User: The target is an HTH arsR-type domain-containing protein: MPHVSSKKLDPKLLEKLSRKLLAVLEKAQNKQSFSSVVNELFTSTEKIMLAKRLAIILMLSSRVPQHKVVDILKVSPSTVAKTSLQIEIGKYKNILKISKKEKMDIEKLVWNILTVGGIMPPKVGRKYWKKYSKIK

The starting design is a 66-residue minibinder: QSAADIVRDVSEKLTKIAINIIKQASSSSDSDDDDDDDNTMIFGFMLLVAVEQFTDMFEELLDDDQ

In silico complex, binder last:
Amino acid sequence: MPHVSSKKLDPKLLEKLSRKLLAVLEKAQNKQSFSSVVNELFTSTEKIMLAKRLAIILMLSSRVPQHKVVDILKVSPSTVAKTSLQIEIGKYKNILKISKKEKMDIEKLVWNILTVGGIMPPKVGRKYWKKYSKIK
Amino acid sequence: QSAADIVRDVSEKLTKIAINIIKQASSSSDSDDDDDDDNTMIFGFMLLVAVEQFTDMFEELLDDDQ
């Protein structure tokens, strides 16, 4: 969301905060602590926003039609169209490259992303996902 | 030198951290139940999304100053 205060940021404060964030994540660069630390960095609302955006990106990269993305994720058509445009202008290249290289099961991954974001119930995902993916 | 350069440098390093974590999580394919690896990989992807959005937001602030 591009809602940022119109107040100017002190560049030195920004540098200090950015480097502290980097130092924290460098220390958490292992499977045992990474998810815990990143989960603490984001509020529930921020996790929902990131999870939805990530899910849209992966579904569009797998050539899911935009109207199905809208229906499955319960997001607005304008949000999906904006994300599609962002991909076209070169955003999210690392995500797209990694998801193709790893030959990930996109349906399973999207389900897990939404669960992590707090949007869907955990652990009944494949059965629940198949229910939502049917279009009638 | 500039605020944009600082944000770009930190963003590149955060991106490398996220990529490394995703690779670690995705290479654990011999686990019977790998929910923890799936979660770690997903938080890695979420960090990549956040870095892209943070960079966009910051560029808007710099345009406002110019």

How does it sit?

Model: Its two helices cover a largely hydrophobic surface. The first runs along target Leu22, Leu25 and Phe34; the second reaches target Phe42, Leu50, Leu54 and Ile95. Binder aspartates pair with surrounding target lysines. All structures and outcomes here come from computation, not experiment.

User: What do I17T and L48Q do?

Model: They bring a large predicted loss. Binder Ile17 lies against target Leu25, Glu26 and Gln29, whereas threonine only grazes Leu25. Gln48 still meets target Ile95, but with a polar group. Reduced hydrophobic burial may be responsible, at either site.

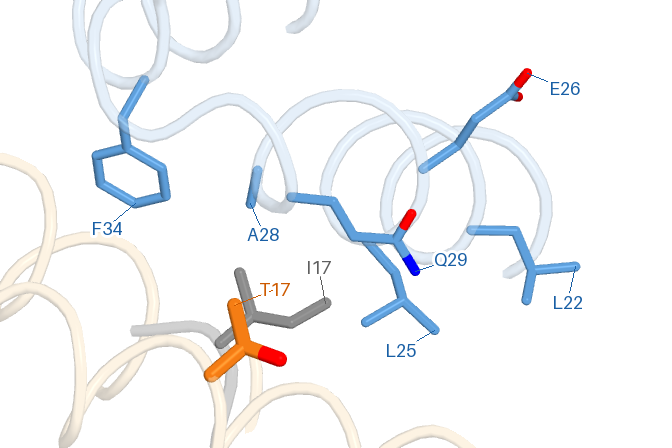
I17T near target Leu25, Glu26 and Gln29, with the old side chain gray, the new orange and target residues blue. Throughout, dashed lines are the polar contacts of just the one model drawn; the discussion ignores those that don't recur across predictions.

User: And V7L with E52R?

Model: Predicted binding holds steady, so the start remains the running best. Leu7 keeps valine's contact with target Leu14. Arg52 replaces a salt bridge to target Lys91 with like charges close together, suggesting that bridge is dispensable.

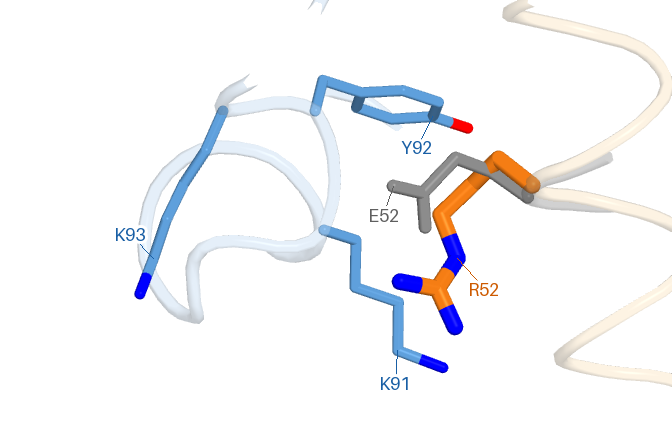
E52R beside target Lys91 and Tyr92.

User: What about D38Q and A50V?

Model: The variant ties in silico and is set aside. Gln38 gives up the salt bridge to target Lys108 and the hydrogen bond to Asn112. Val50 meets target Phe42 and Leu50 just as alanine does, so there seems to be room for it.

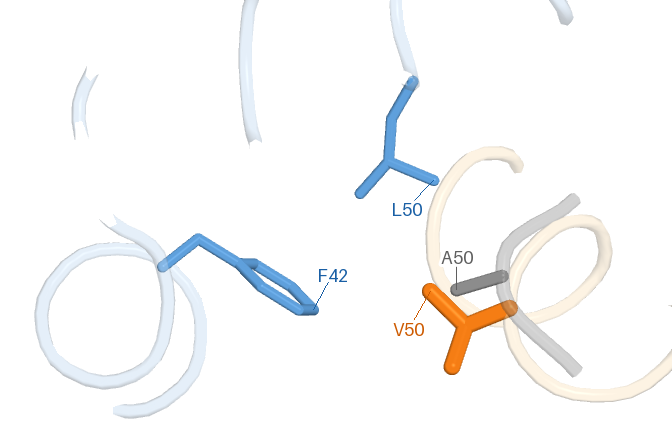
A50V with target Phe42 and Leu50.

User: How do F43L, F45L and D65Q fare?

Model: This variant outperforms the start in silico and becomes the running best. Leu43 keeps target Ser35, Val38 and Val116 but releases Phe34 and Asn39. Leu45 keeps target Leu54, Ile95 and Ile98 but releases Met104. Gln65 loses the salt bridge to target Lys8. New hydrogen bonds join binder Gln24 and Glu52 to the target backbone, but the contacts do not clearly explain the gain.

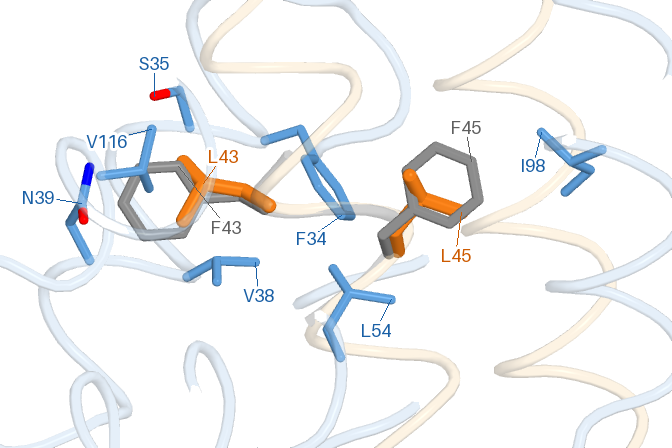
F43L and F45L among target Phe34, Val38, Leu54, Ile98 and Val116.

User: What happens with I6V, Q53E and F58L?

Model: No real change is predicted, and the running best stands. Val6 adds target Arg19 to its Glu15 contact. Glu53 gains a salt bridge to target Arg53 and a hydrogen bond to Tyr92, while Leu58 largely withdraws from target Leu14. These effects may cancel.

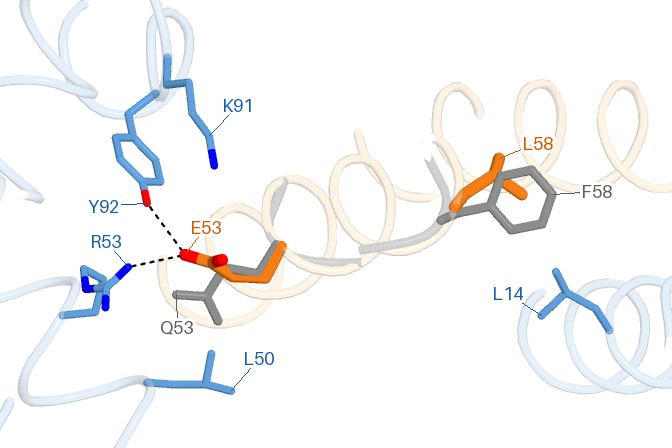
Q53E and F58L near target Leu14, Arg53 and Tyr92.

User: And I21L with L61F?

Model: The pair is predicted to diminish binding. Leu21 retains target Gln29 and Phe34 but loses Asn30, and hydrogen bonds from nearby binder Gln24 and Ser28 disappear. Phe61 touches target Leu9, as leucine does. Isoleucine's branching may fit position 21 better, though neither mutation is tested alone.

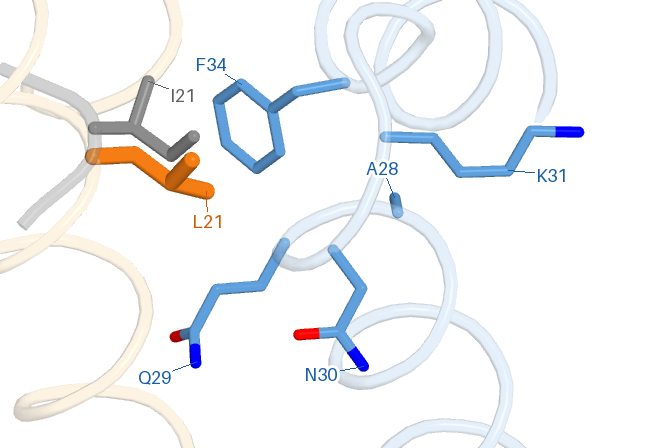
I21L by target Gln29, Asn30 and Phe34.

User: What comes of V10T, D35L and E52Y?

Model: They are neutral in silico and are not kept. Thr10 preserves valine's packing and adds a hydrogen bond to target Ser18. Tyr52 trades a hydrogen bond with the target's Tyr92 backbone for one with Asn94, and reaches Ile95. Binder position 35 has no lasting contact either way.

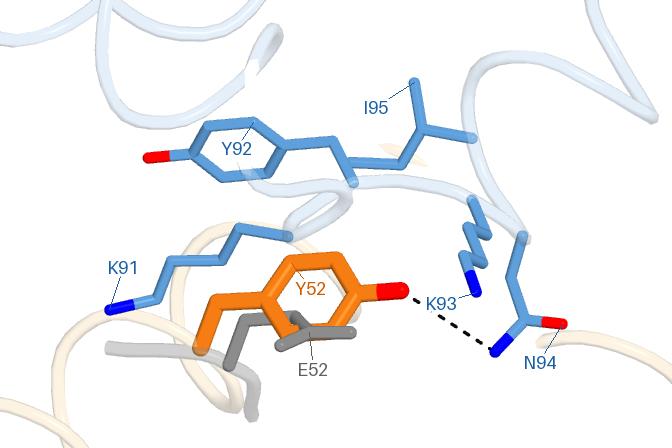
E52Y near target Tyr92, Asn94 and Ile95.

User: How about L14D and L47S?

Model: This is expected to be a much weaker binder, and it cannot be placed reliably on the target. In the running best, Leu14 covers target Leu22 and Leu25, and Leu47 meets target Phe34. A charge and a small polar group probably suit that greasy surface poorly.

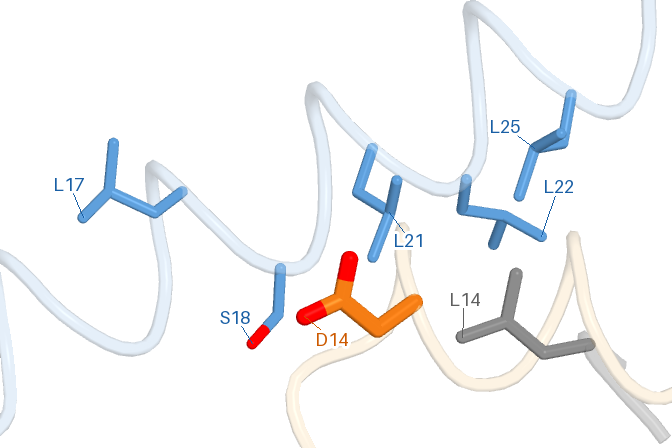
L14D laid onto the earlier pose, near target Leu21, Leu22 and Leu25.

User: What do I6V and G44M give?

Model: The variant underperforms in silico. Met44 presses against target Phe34, which glycine only brushes, and the binder shifts. Val6 moves from target Glu15 to Leu14, and binder Ile17 loses target Leu25. Since I6V also appears in a neutral variant, crowding at position 44 is the likelier cause.

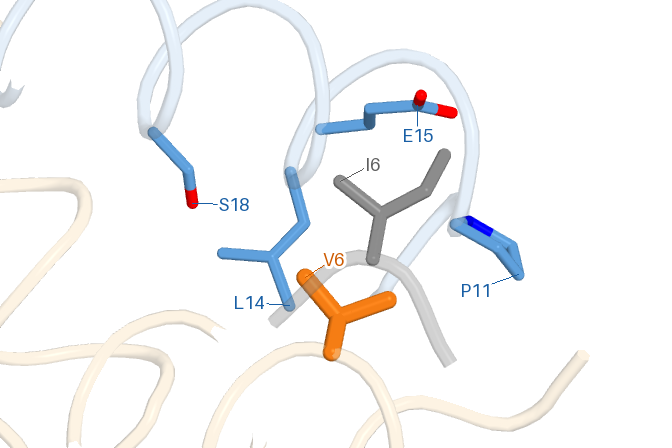
I6V near target Leu14 and Glu15, with the old binder laid onto the new pose.

User: And L47I, V49I and L61V?

Model: The prediction is level, leaving the running best in place. Ile47 extends beyond target Phe34 to Val38 and Phe42, Ile49 adds target Ile57, and Val61 adds target Pro11 and Leu14. Binder Asn39 and Ile42 lose target Val116, perhaps offsetting the extra packing.

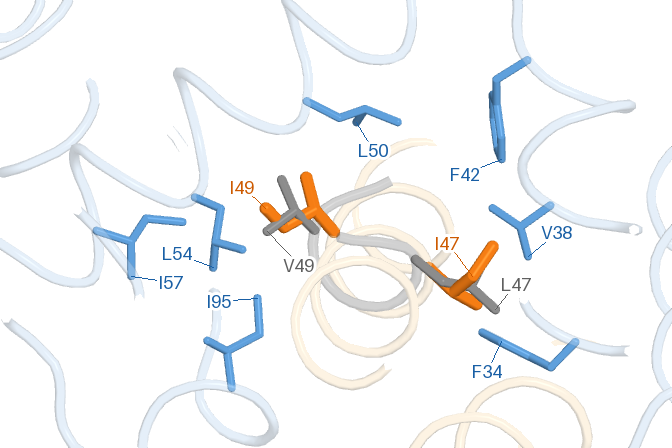
V49I and L47I among target Phe34, Val38, Phe42 and Ile57.

User: What about D38E and L43F?

Model: Neither gain nor loss is predicted, so neither is kept. Glu38 hydrogen-bonds to target Asn112, which aspartate scarcely reaches here. Phe43 recovers target Phe34 and Asn39, while the first helix loosens at target Leu22. Leucine at 43 therefore seems unlikely to explain the earlier gain alone.

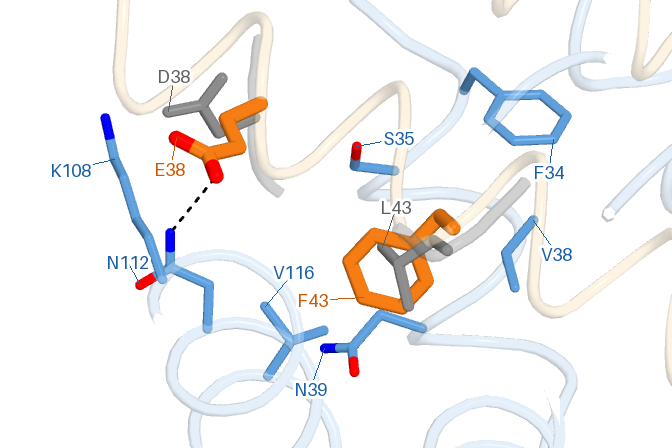
L43F and D38E near target Phe34, Asn39 and Asn112.

User: How do S27R and L47F fare?

Model: They are predicted to boost binding, giving a new running best. Where Leu47 meets only target Phe34, Phe47 also reaches Leu25, Val38 and Phe42. Arg27, like serine, makes no persistent contact. The ring probably fills this hydrophobic pocket more fully than leucine or isoleucine, though its effect is not isolated.

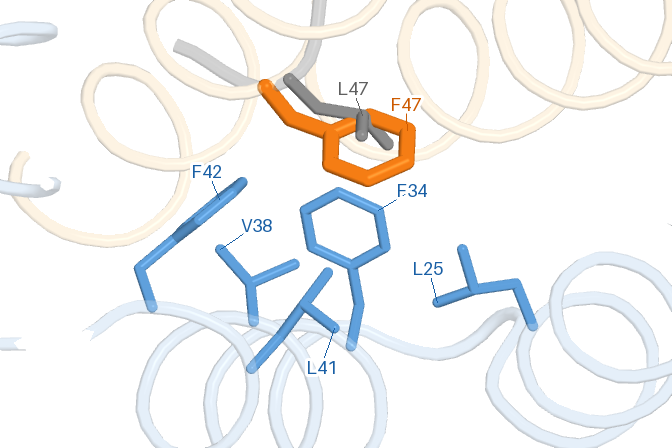
L47F among target Leu25, Phe34, Val38 and Phe42.

User: And V7L with I22V?

Model: The variant matches the running best in silico without replacing it. Leu7 reaches target Leu14, whereas valine now just skims Ser18. Val22 keeps isoleucine's contact with target Ile98. Both sites appear to tolerate modest size changes.

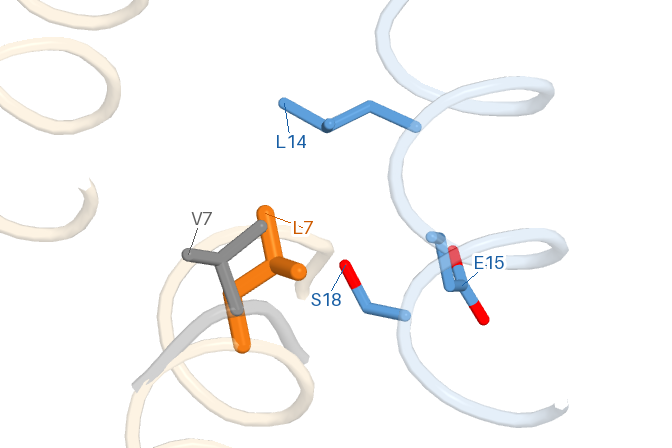
V7L near target Leu14 and Ser18.

User: What do I19Q, V49I and Q65E do?

Model: Expected binding is about the same, and they are dropped. Gln19 moves from target Asn94 to Ile98, Ile49 adds target Ile57 and Tyr92, and Glu65 keeps target Pro11 but loses Lys8. Again, extra packing at 49 accompanies lost contacts with target Val116.

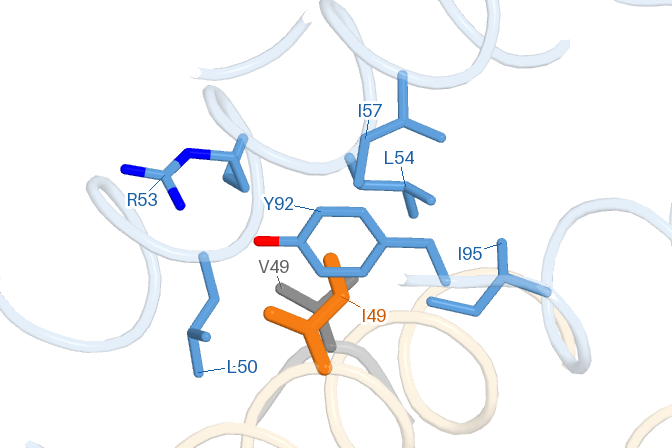
V49I among target Leu50, Leu54, Ile57 and Tyr92.

User: How about I19A and I42F?

Model: It is a draw in silico, so the running best stays. Ala19 touches target Ile98 instead of Asn94. Phe42 keeps target Ile113 and Val116 and exchanges Asn112 for Ala51, so this site apparently accepts a ring without rewarding it.

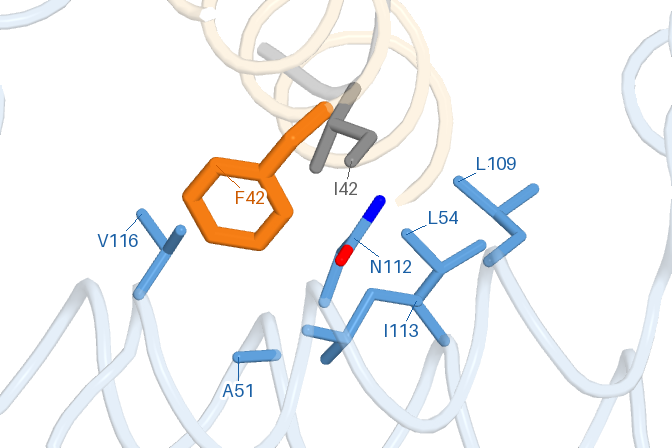
I42F near target Ala51, Ile113 and Val116.

User: And I19V with Q65L?

Model: Predicted binding hardly moves, and neither carries forward. Val19 leaves target Asn94 and only grazes Ile98, while Leu65 lets go of target Lys8 and Pro11. Neither position seems to bear much load.

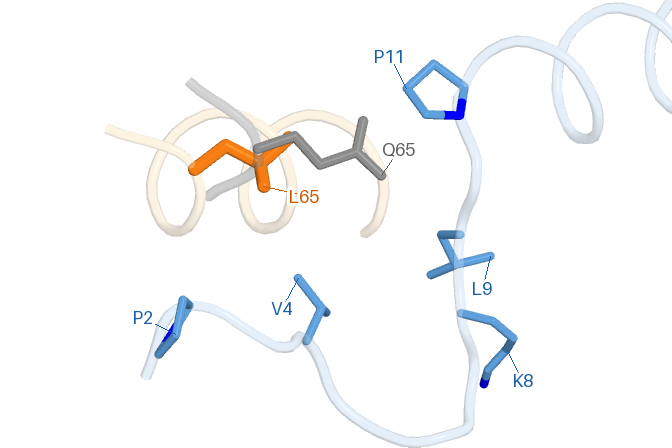
Q65L near target Lys8 and Pro11.

User: What happens with L14W and K23S?

Model: The result is a predicted gain and a new running best. Trp14 keeps leucine's contacts with target Leu21, Leu22 and Leu25, and adds packing and a hydrogen bond to the backbone at Ser18. Ser23 hydrogen-bonds to target Glu102, where lysine has no stable partner. Tryptophan offers both a broad nonpolar face and a hydrogen-bond donor, but either mutation could contribute.

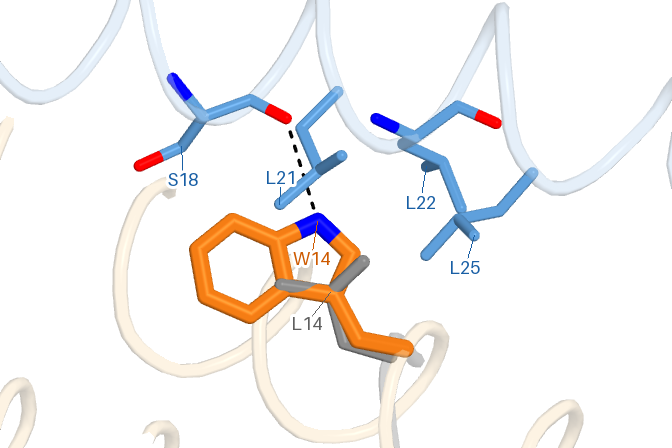
L14W against target Ser18, Leu21, Leu22 and Leu25.

User: Which design is best overall?

Model: That one, carrying L14W, K23S, S27R, F43L, F45L, L47F and D65Q. It is expected to be a far stronger binder than the start, and its interface is confidently modelled.

Its sequence is: QSAADIVRDVSEKWTKIAINIISQASRSSDSDDDDDDDNTMILGLMFLVAVEQFTDMFEELLDDQQ

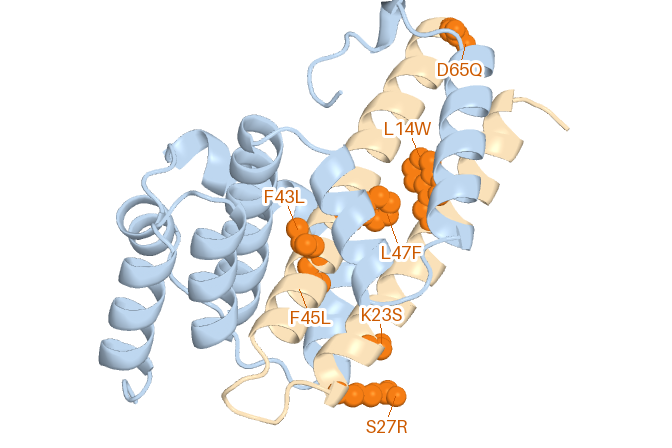
The whole final complex, with the target pale blue, the binder pale orange and changed side chains as orange spheres.

User: What does this target want from a binder?

Model: The predictions favor large hydrophobic side chains over target Leu21, Leu22, Leu25, Phe34, Val38 and Phe42, especially tryptophan at binder position 14 and phenylalanine at 47. They also favor keeping binder Ile17, Ile21 and Leu48, with nonpolar residues at 42, 43, 45 and 49 facing target Val116, Leu54 and Ile95. At the rim, binder Ser23 and Arg27 pair with target Glu102 in the final model, while positions 19, 38, 52 and 65 tolerate varied chemistry.

Avoid polar or charged replacements at binder positions 14, 17, 47 and 48, and bulk at Gly44. Because mutations come in groups, each of these preferences is an inference.